Interviewer: The target is a restriction endonuclease type IV Mrr domain-containing protein from the TACK group.

Target sequence: MDKGHMPSSYVKGRKFEYTVRAKFAKHGYLSIRASSSKGTPKGQHPLDIVAIKNGKVIMVECKMQREKITLQLLKEMEELGEKYGVNTVIVHSNSRITCIIVHDKDGIVNDMKNIFEEVKIAKIFNGGYELIEVK

Starting binder: QSELDKKYNFTDPKLKELYRRLKKAVKDNDDREMAEVLLEAKRIGGKAFEKIFDAFLDLQLAKKQ

Modelled complex:
């Protein structure tokens, strides 16, 4: 069956992930797609992409729809970053492709500004969060 | 480090070798080798990737301390 004319939300999400990987690759990151349908680390971690450059490791979650970015996801990404000492970001699309830095271990702000159209930093509170735009 | 070696004392020769390569790659900040090890684990299968990726994360943590 040919699903190319009416792609499922799974296919659309995979295309967004490829777009995000391409942006990292254009700026010198080696990127690995970590997600799959079964038996992936994503079952225990919110993770689509691992991007690596100069020993900096960035765990990337792609949420094509901004409304899928919840407080729980942000907490999970922050906890992942703190637990393992790695950078964590969420990348989403609205009118622009936006990178939300959740955990910044290695000073990745300037790299993200070079890669993505918009960059924000997540500040997580008990019961809420704030996204602070990086100019 | 000896605690990680105990935790990741794989009996499968392929995983054992991938863990050895991964330790050196993380220590040396060898981006390409890190990526190659992760990709090789993925080619073996989802369970192999899960184990090697957990090791990768633990090695990242140990390096940052």
């Amino acid at each position: 069956m040919d699903k190319g004319h009416m792609p499922s939300s799974y296919v659309k999400g995979r295309k967004f992930e490829y777009t995000v990987r391409a942006k990292f690759a254009k700026h010198g990151y080696l990127s690995i797609r970590a997600s799959s349908s079964k038996g992936t680390p994503k079952g225990q971690h919110p993770l689509d992409i691992v991007a690596i450059k100069n020993g900096k490791v960035i765990m990337v979650e792609c949420k094509m729809q901004r409304e899928k970015i919840t407080l729980q996801l942000l907490k999970e990404m922050e906890e992942l970053g703190e637990k393992y000492g790695v950078n964590t970001v969420i990348v989403h699309s609205n009118s622009r492709i936006t990178c939300i830095i959740v955990h910044d271990k290695d000073g990745i702000v300037n790299d993200m500004k070079n890669i993505f159209e918009e960059v924000k930093i997540a500040k997580i509170f008990n019961g809420g969060y704030e996204l602070i735009e990086v100019k | 480090q000896s605690e990680l070696d105990k935790k990741y004392n794989f009996t499968d020769p392929k995983l054992k070798e991938l863990y050895r390569r991964l330790k050196k790659a993380v220590k040396d900040n060898d981006d390409r080798e890190m990526a190659e090890v992760l990709l090789e684990a993925k080619r073996i299968g989802g369970k192999a990737f899960e184990k090697i990726f957990d090791a990768f994360l633990d090695l990242q943590l140990a390096k940052k301390q």

Designer: Every structure here, and every gain, loss or lack of change, is computed rather than measured.

Interviewer: The first round is M34→L, in the binder's third helix, where methionine rests against target I52. What happens?

Designer: Predicted affinity holds steady, so the starting design remains the reference. Leucine also meets I52, suggesting that either hydrophobic side chain serves.

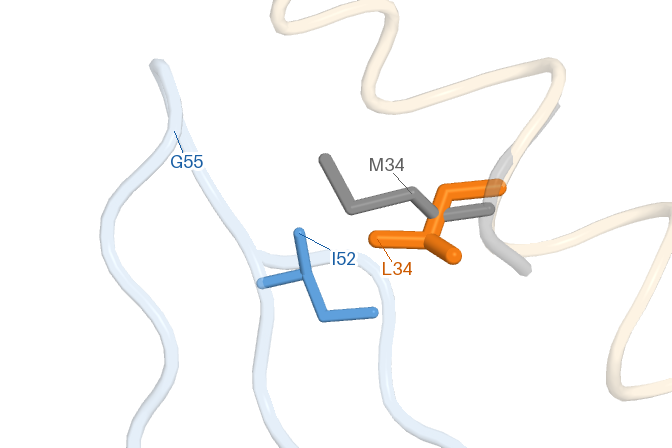
M34→L near target I52 and G55, with the old side chain gray, the new one orange and target residues blue. The close-ups each come from a single predicted structure, whose polar contacts are dashed; a bond that most other predictions lack is treated as absent in the text.

Interviewer: What about D31→M/A35→I/D58→I? D31 lies against target I52, K53 and N54 and hydrogen-bonds to the backbone of N54 and G55. A35 meets target L30, and D58 grazes target Y84.

Designer: Predicted affinity falls sharply, and no reliable pose emerges. Methionine cannot reproduce aspartate's hydrogen bonds, a plausible cause, but the substitutions cannot be judged separately.

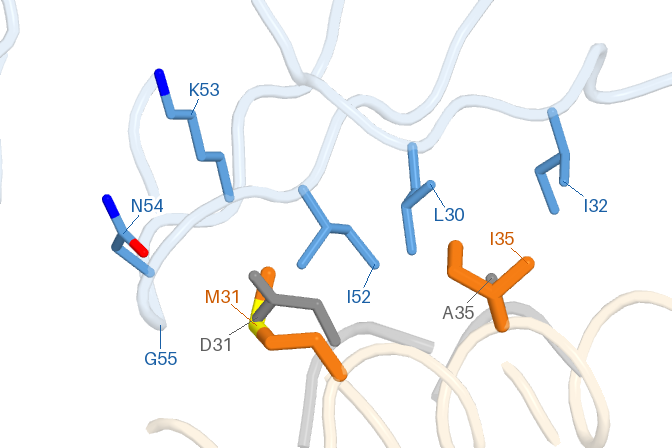
D31→M/A35→I with target L30, I32 and I52 through G55.

Interviewer: N29→T changes a binder loop residue that touches target G55.

Designer: That is a poorer predicted binder. Its placement is uncertain, so contacts offer no explanation.

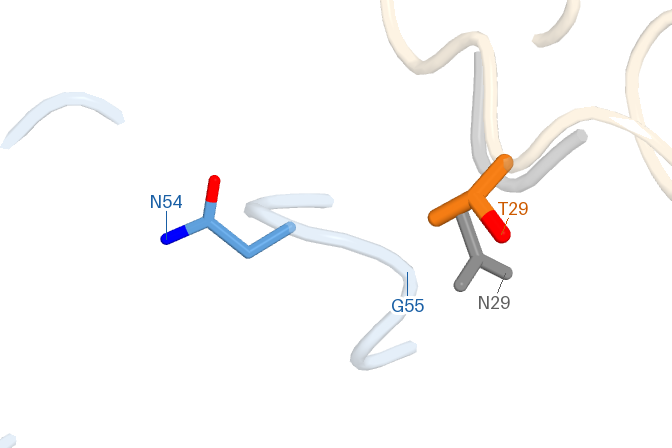
N29→T beside target N54 and G55.

Interviewer: And G46→P, in the binder's fourth helix, where glycine has no lasting target contact?

Designer: Predicted affinity is essentially unchanged. Proline reaches target G39 without evident benefit and is not kept.

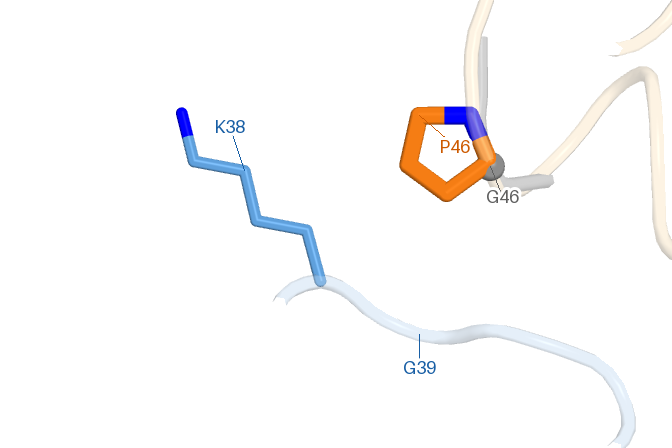
G46→P near target K38 and G39.

Interviewer: N29→F puts an aromatic ring at the loop position beside target G55.

Designer: Predicted affinity falls, with no dependable pose. Since threonine also loses, this loop may prefer asparagine's particular shape and polarity.

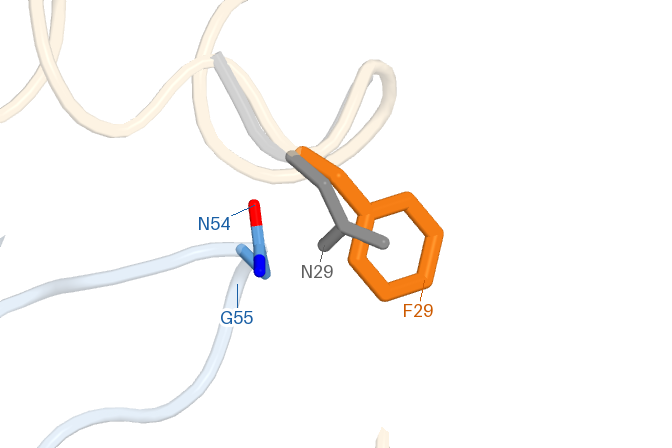
N29→F overlaid on the earlier pose, beside target N54 and G55.

Interviewer: How does D54→P fare? This fourth-helix aspartate only brushes target H45.

Designer: It makes a poorer predicted binder that cannot be placed with confidence. Proline lacks a backbone amide hydrogen and probably disrupts the helix here.

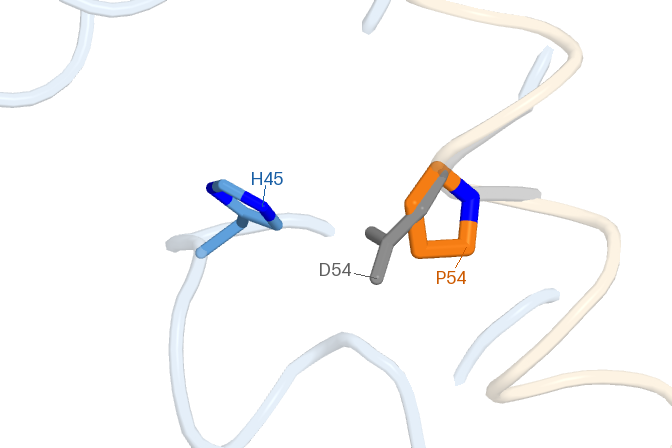
D54→P overlaid on the earlier pose, near target H45.

Interviewer: K42→A removes a third-helix lysine that hydrogen-bonds to target R33's backbone while sitting near its positive charge.

Designer: Predicted affinity stays level, and lysine remains. Alanine makes no steady contact, and binder K64 loses its salt bridge to target D106. Relief from charge repulsion may offset those losses.

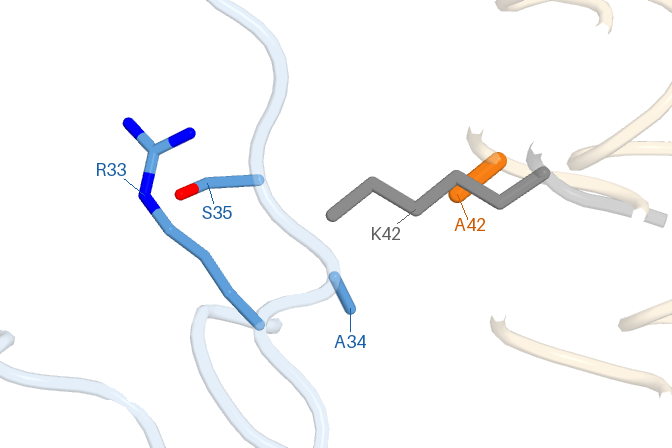
K42→A near target R33, A34 and S35.

Interviewer: L61→K is in the fourth helix, where leucine lies against target K83 and Y84 and shares a backbone hydrogen bond with Y84.

Designer: Predicted affinity rises, making this the reference. Lysine keeps the bond and packing with Y84, while binder L57 gains target H45. Its hydrocarbon stem may cover the tyrosine while its charged tip suits the solvent.

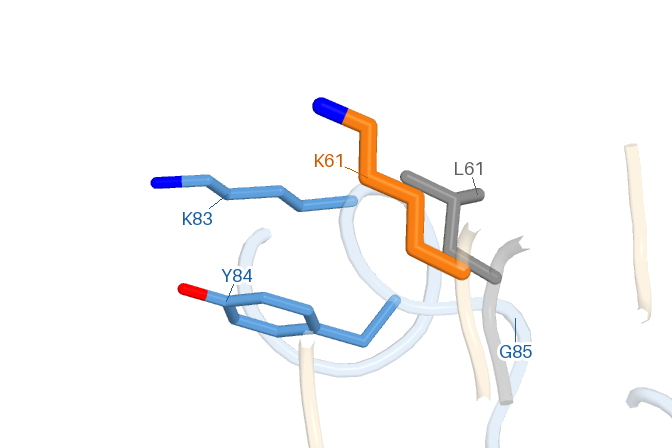
L61→K with target K83, Y84 and G85.

Interviewer: Near the binder's end, K64 touches target G85 and K105 and forms that salt bridge with D106. What does K64→R do?

Designer: It gives a much poorer predicted binder with no trustworthy pose. Preserving the charge is apparently not enough in this design.

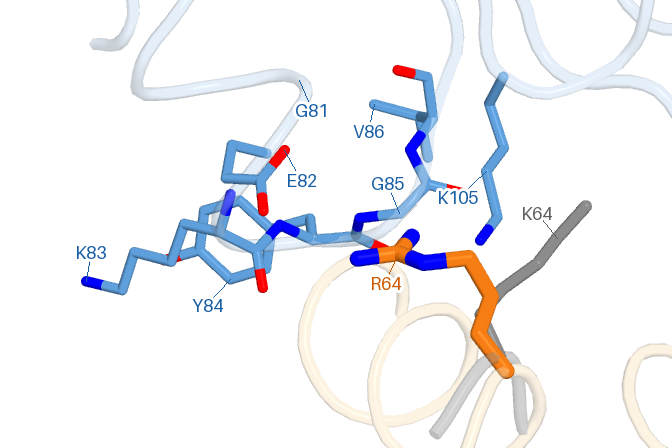
K64→R overlaid on the earlier pose, near target Y84, G85 and K105.

Interviewer: L38→Y enlarges a third-helix residue resting on target I32.

Designer: Predicted affinity falls steeply. Tyrosine keeps I32, adds target A34 and V50, and hydrogen-bonds to A34's backbone, but binder F53 loses target V50 and M59. The ring may crowd its neighbor off that hydrophobic patch.

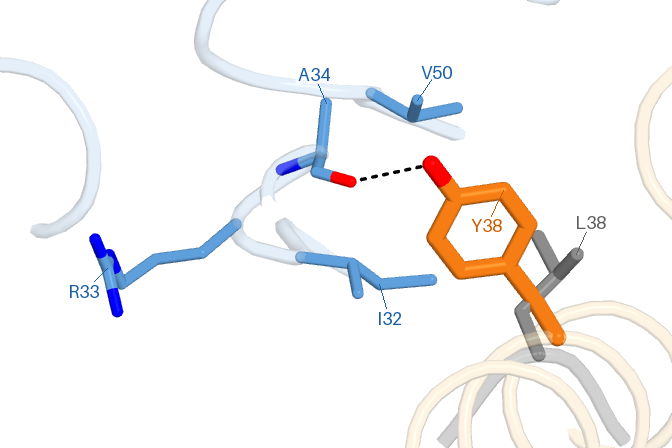
L38→Y among target I32, A34 and V50.

Interviewer: E50→A trims a fourth-helix glutamate lying against the target's P41 and K42.

Designer: This is a better predicted binder and becomes the reference. Alanine merely skims target G39, so contacts do not explain the gain. It may stabilize the helix or avoid partly burying a charge.

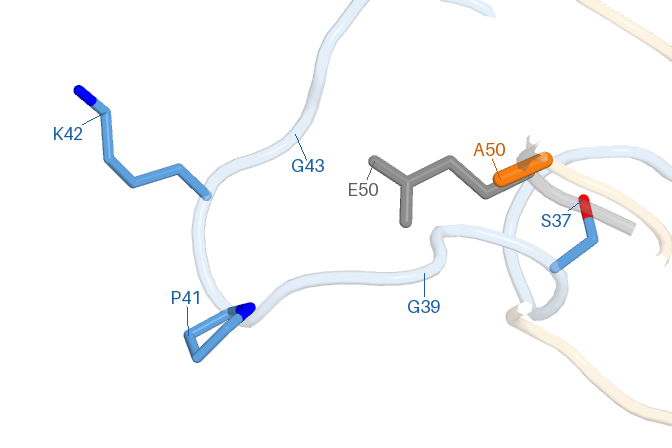
E50→A near target G39, P41 and K42.

Interviewer: With A50 in place, what about K64→R? The lysine still contacts target G85, K105 and D106.

Designer: Again predicted affinity falls a long way, with no credible pose to show why. The reference keeps lysine.

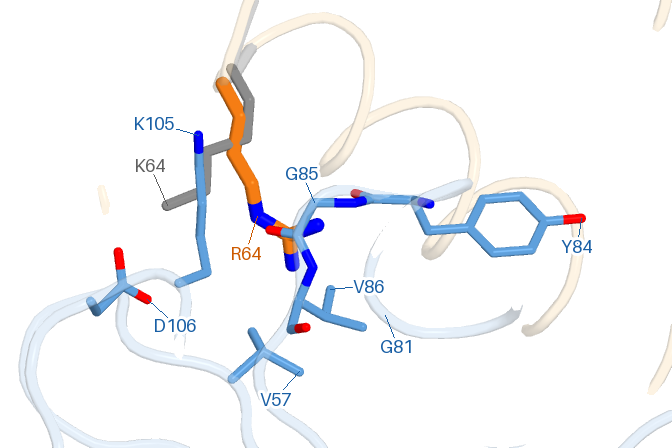
K64→R overlaid on the earlier pose, near target G85, K105 and D106.

Interviewer: Q60→F replaces a fourth-helix glutamine that touches target V86.

Designer: Predicted affinity is about the same, so glutamine stays. The ring adds target G55 and V57, but binder K61 loses its backbone bond to target Y84, and binder K64 leaves target G85. Gains and losses may cancel.

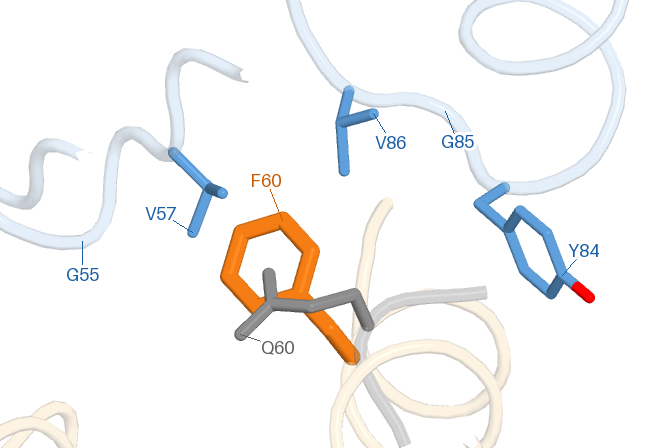
Q60→F with target G55, V57 and V86.

Interviewer: And F53→M? This fourth-helix ring sits on target L47, V50 and M59.

Designer: Predicted affinity rises, and the substitution is carried forward. Methionine contacts just V50 in this model. A flexible chain may fit the patch with less strain than a rigid ring, despite touching less of it.

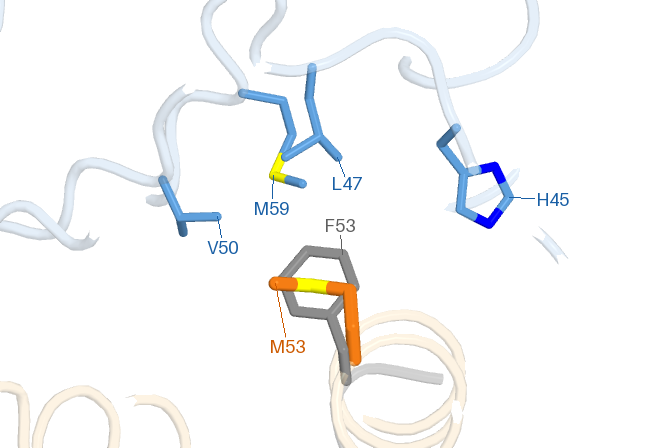
F53→M facing target L47, V50 and M59.

Interviewer: The next round is K16→R/L39→K/K64→R. K16, in the second helix, has no stable target contact. L39, in the third, meets target I32, and K64 touches target G85 and pairs with D106.

Designer: Together they make a better predicted binder, and all enter the reference. R16 stays unengaged and K39 retains I32. R64 keeps the salt bridge, lies against target G85 and K105, and hydrogen-bonds to G85's backbone, while binder Q60 gains target V57. The new bond may help, but K64→R alone loses heavily in both earlier designs. Its partners or the earlier F53→M may accommodate it, and no single substitution earns the credit.

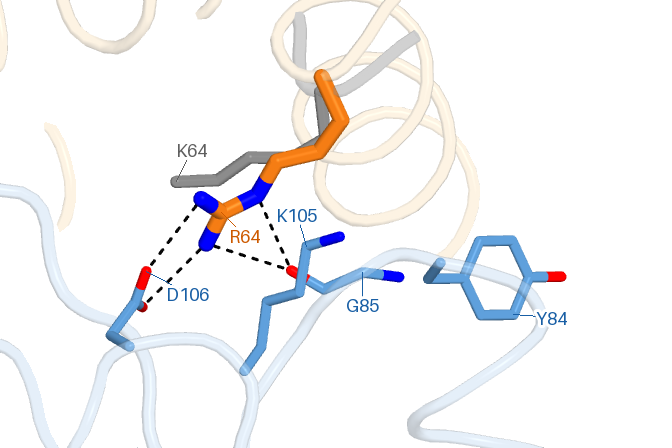
K64→R with target G85, K105 and D106.

Interviewer: What of N29→H/F49→S/Q60→K? N29 touches target G55, fourth-helix F49 covers target A34, and Q60 meets target V57 and V86.

Designer: Predicted affinity falls markedly. Histidine has no steady contact, and serine and lysine only graze the target. Binder D31, M34 and A35 also lose some packing, suggesting that the combination loosens both contacting helices.

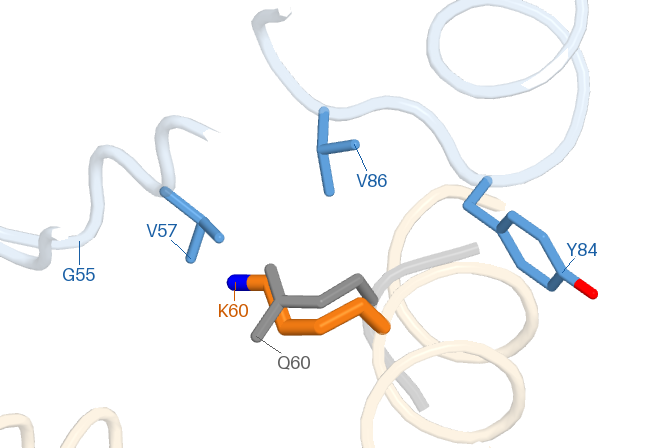
Q60→K near target G55, V57, Y84 and V86.

Interviewer: N29→D/Q60→M/K61→A revisits two of those sites and shortens the lysine against target Y84.

Designer: The result is a far poorer predicted binder. D29 loses target G55, M60 keeps target V57 but not V86, and A61 touches Y84 without the backbone bond. Binder R64 gains a hydrogen bond to target G55's backbone, so the helix end may have shifted.

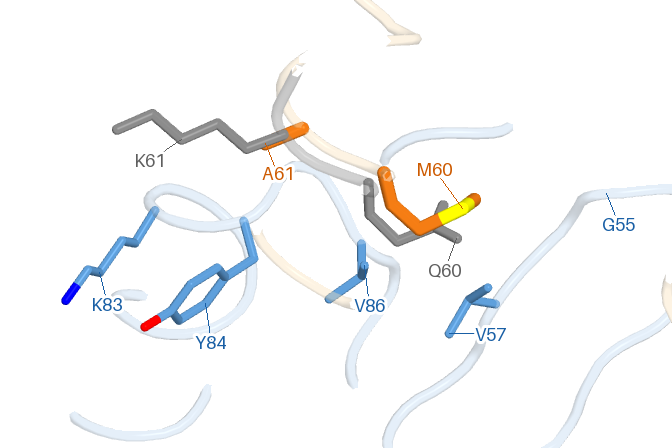
Q60→M/K61→A near target V57, Y84 and V86.

Interviewer: D58→L makes a fourth-helix position hydrophobic, where aspartate scarcely reaches target Y84.

Designer: Predicted affinity falls substantially. Leucine settles against Y84 and other contacts appear, including a hydrogen bond from binder D54 to that tyrosine. However, binder N29 and Q60 lose target G55 and V86 respectively, and K61 loses its backbone bond to Y84. The new packing may pull the binder out of position.

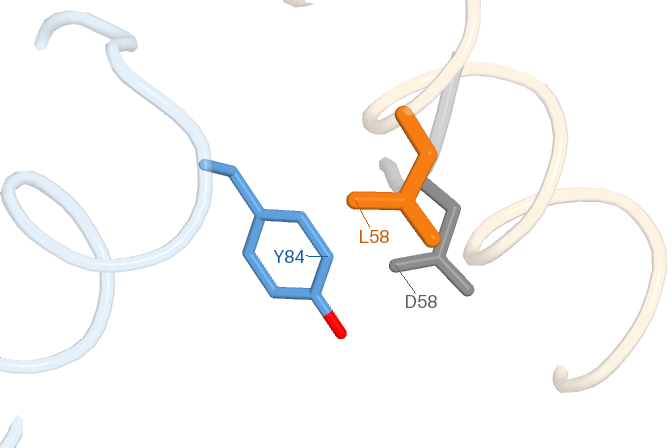
D58→L beside target Y84.

Interviewer: Which design is best overall?

Designer: The one carrying K16→R/L39→K/E50→A/F53→M/L61→K/K64→R. It is a far better predicted binder than the start, with a confidently modelled interface.

Final sequence: QSELDKKYNFTDPKLRELYRRLKKAVKDNDDREMAEVLKEAKRIGGKAFAKIMDAFLDLQKAKRQ

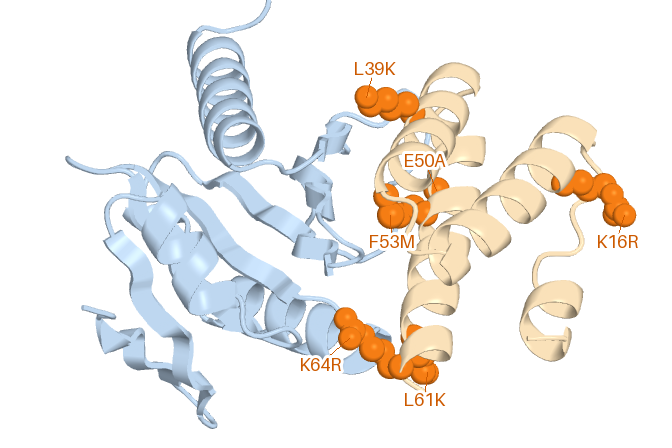
The final complex, with the target pale blue, the binder pale orange and side chains that differ from the start as orange spheres.

Interviewer: What does this target want from a binder?

Designer: The predictions favor two helices laying nonpolar groups over its hydrophobic strands. Binder M34, A35 and L38 cover target I52, L30 and I32, while binder M53, F56 and L57 cover target L47, V50, V57, M59 and Y84. Moderate size suits the center, with leucine preferred to tyrosine at 38 and methionine to phenylalanine at 53. Binder F49 extends the patch to target A34.

Around it, they favor polar residues: binder N29 and D31 at the target's N54–G55 loop, Q60 against target V57 and V86, and K61 with its backbone bonded to target Y84. Position 64 supplies a positive charge to target D106, with arginine favored only in the final combination. Position 50 does better with alanine than glutamate.

The predictions argue against replacing N29, putting proline in the middle of the fourth helix, and adding local packing at the expense of established contacts.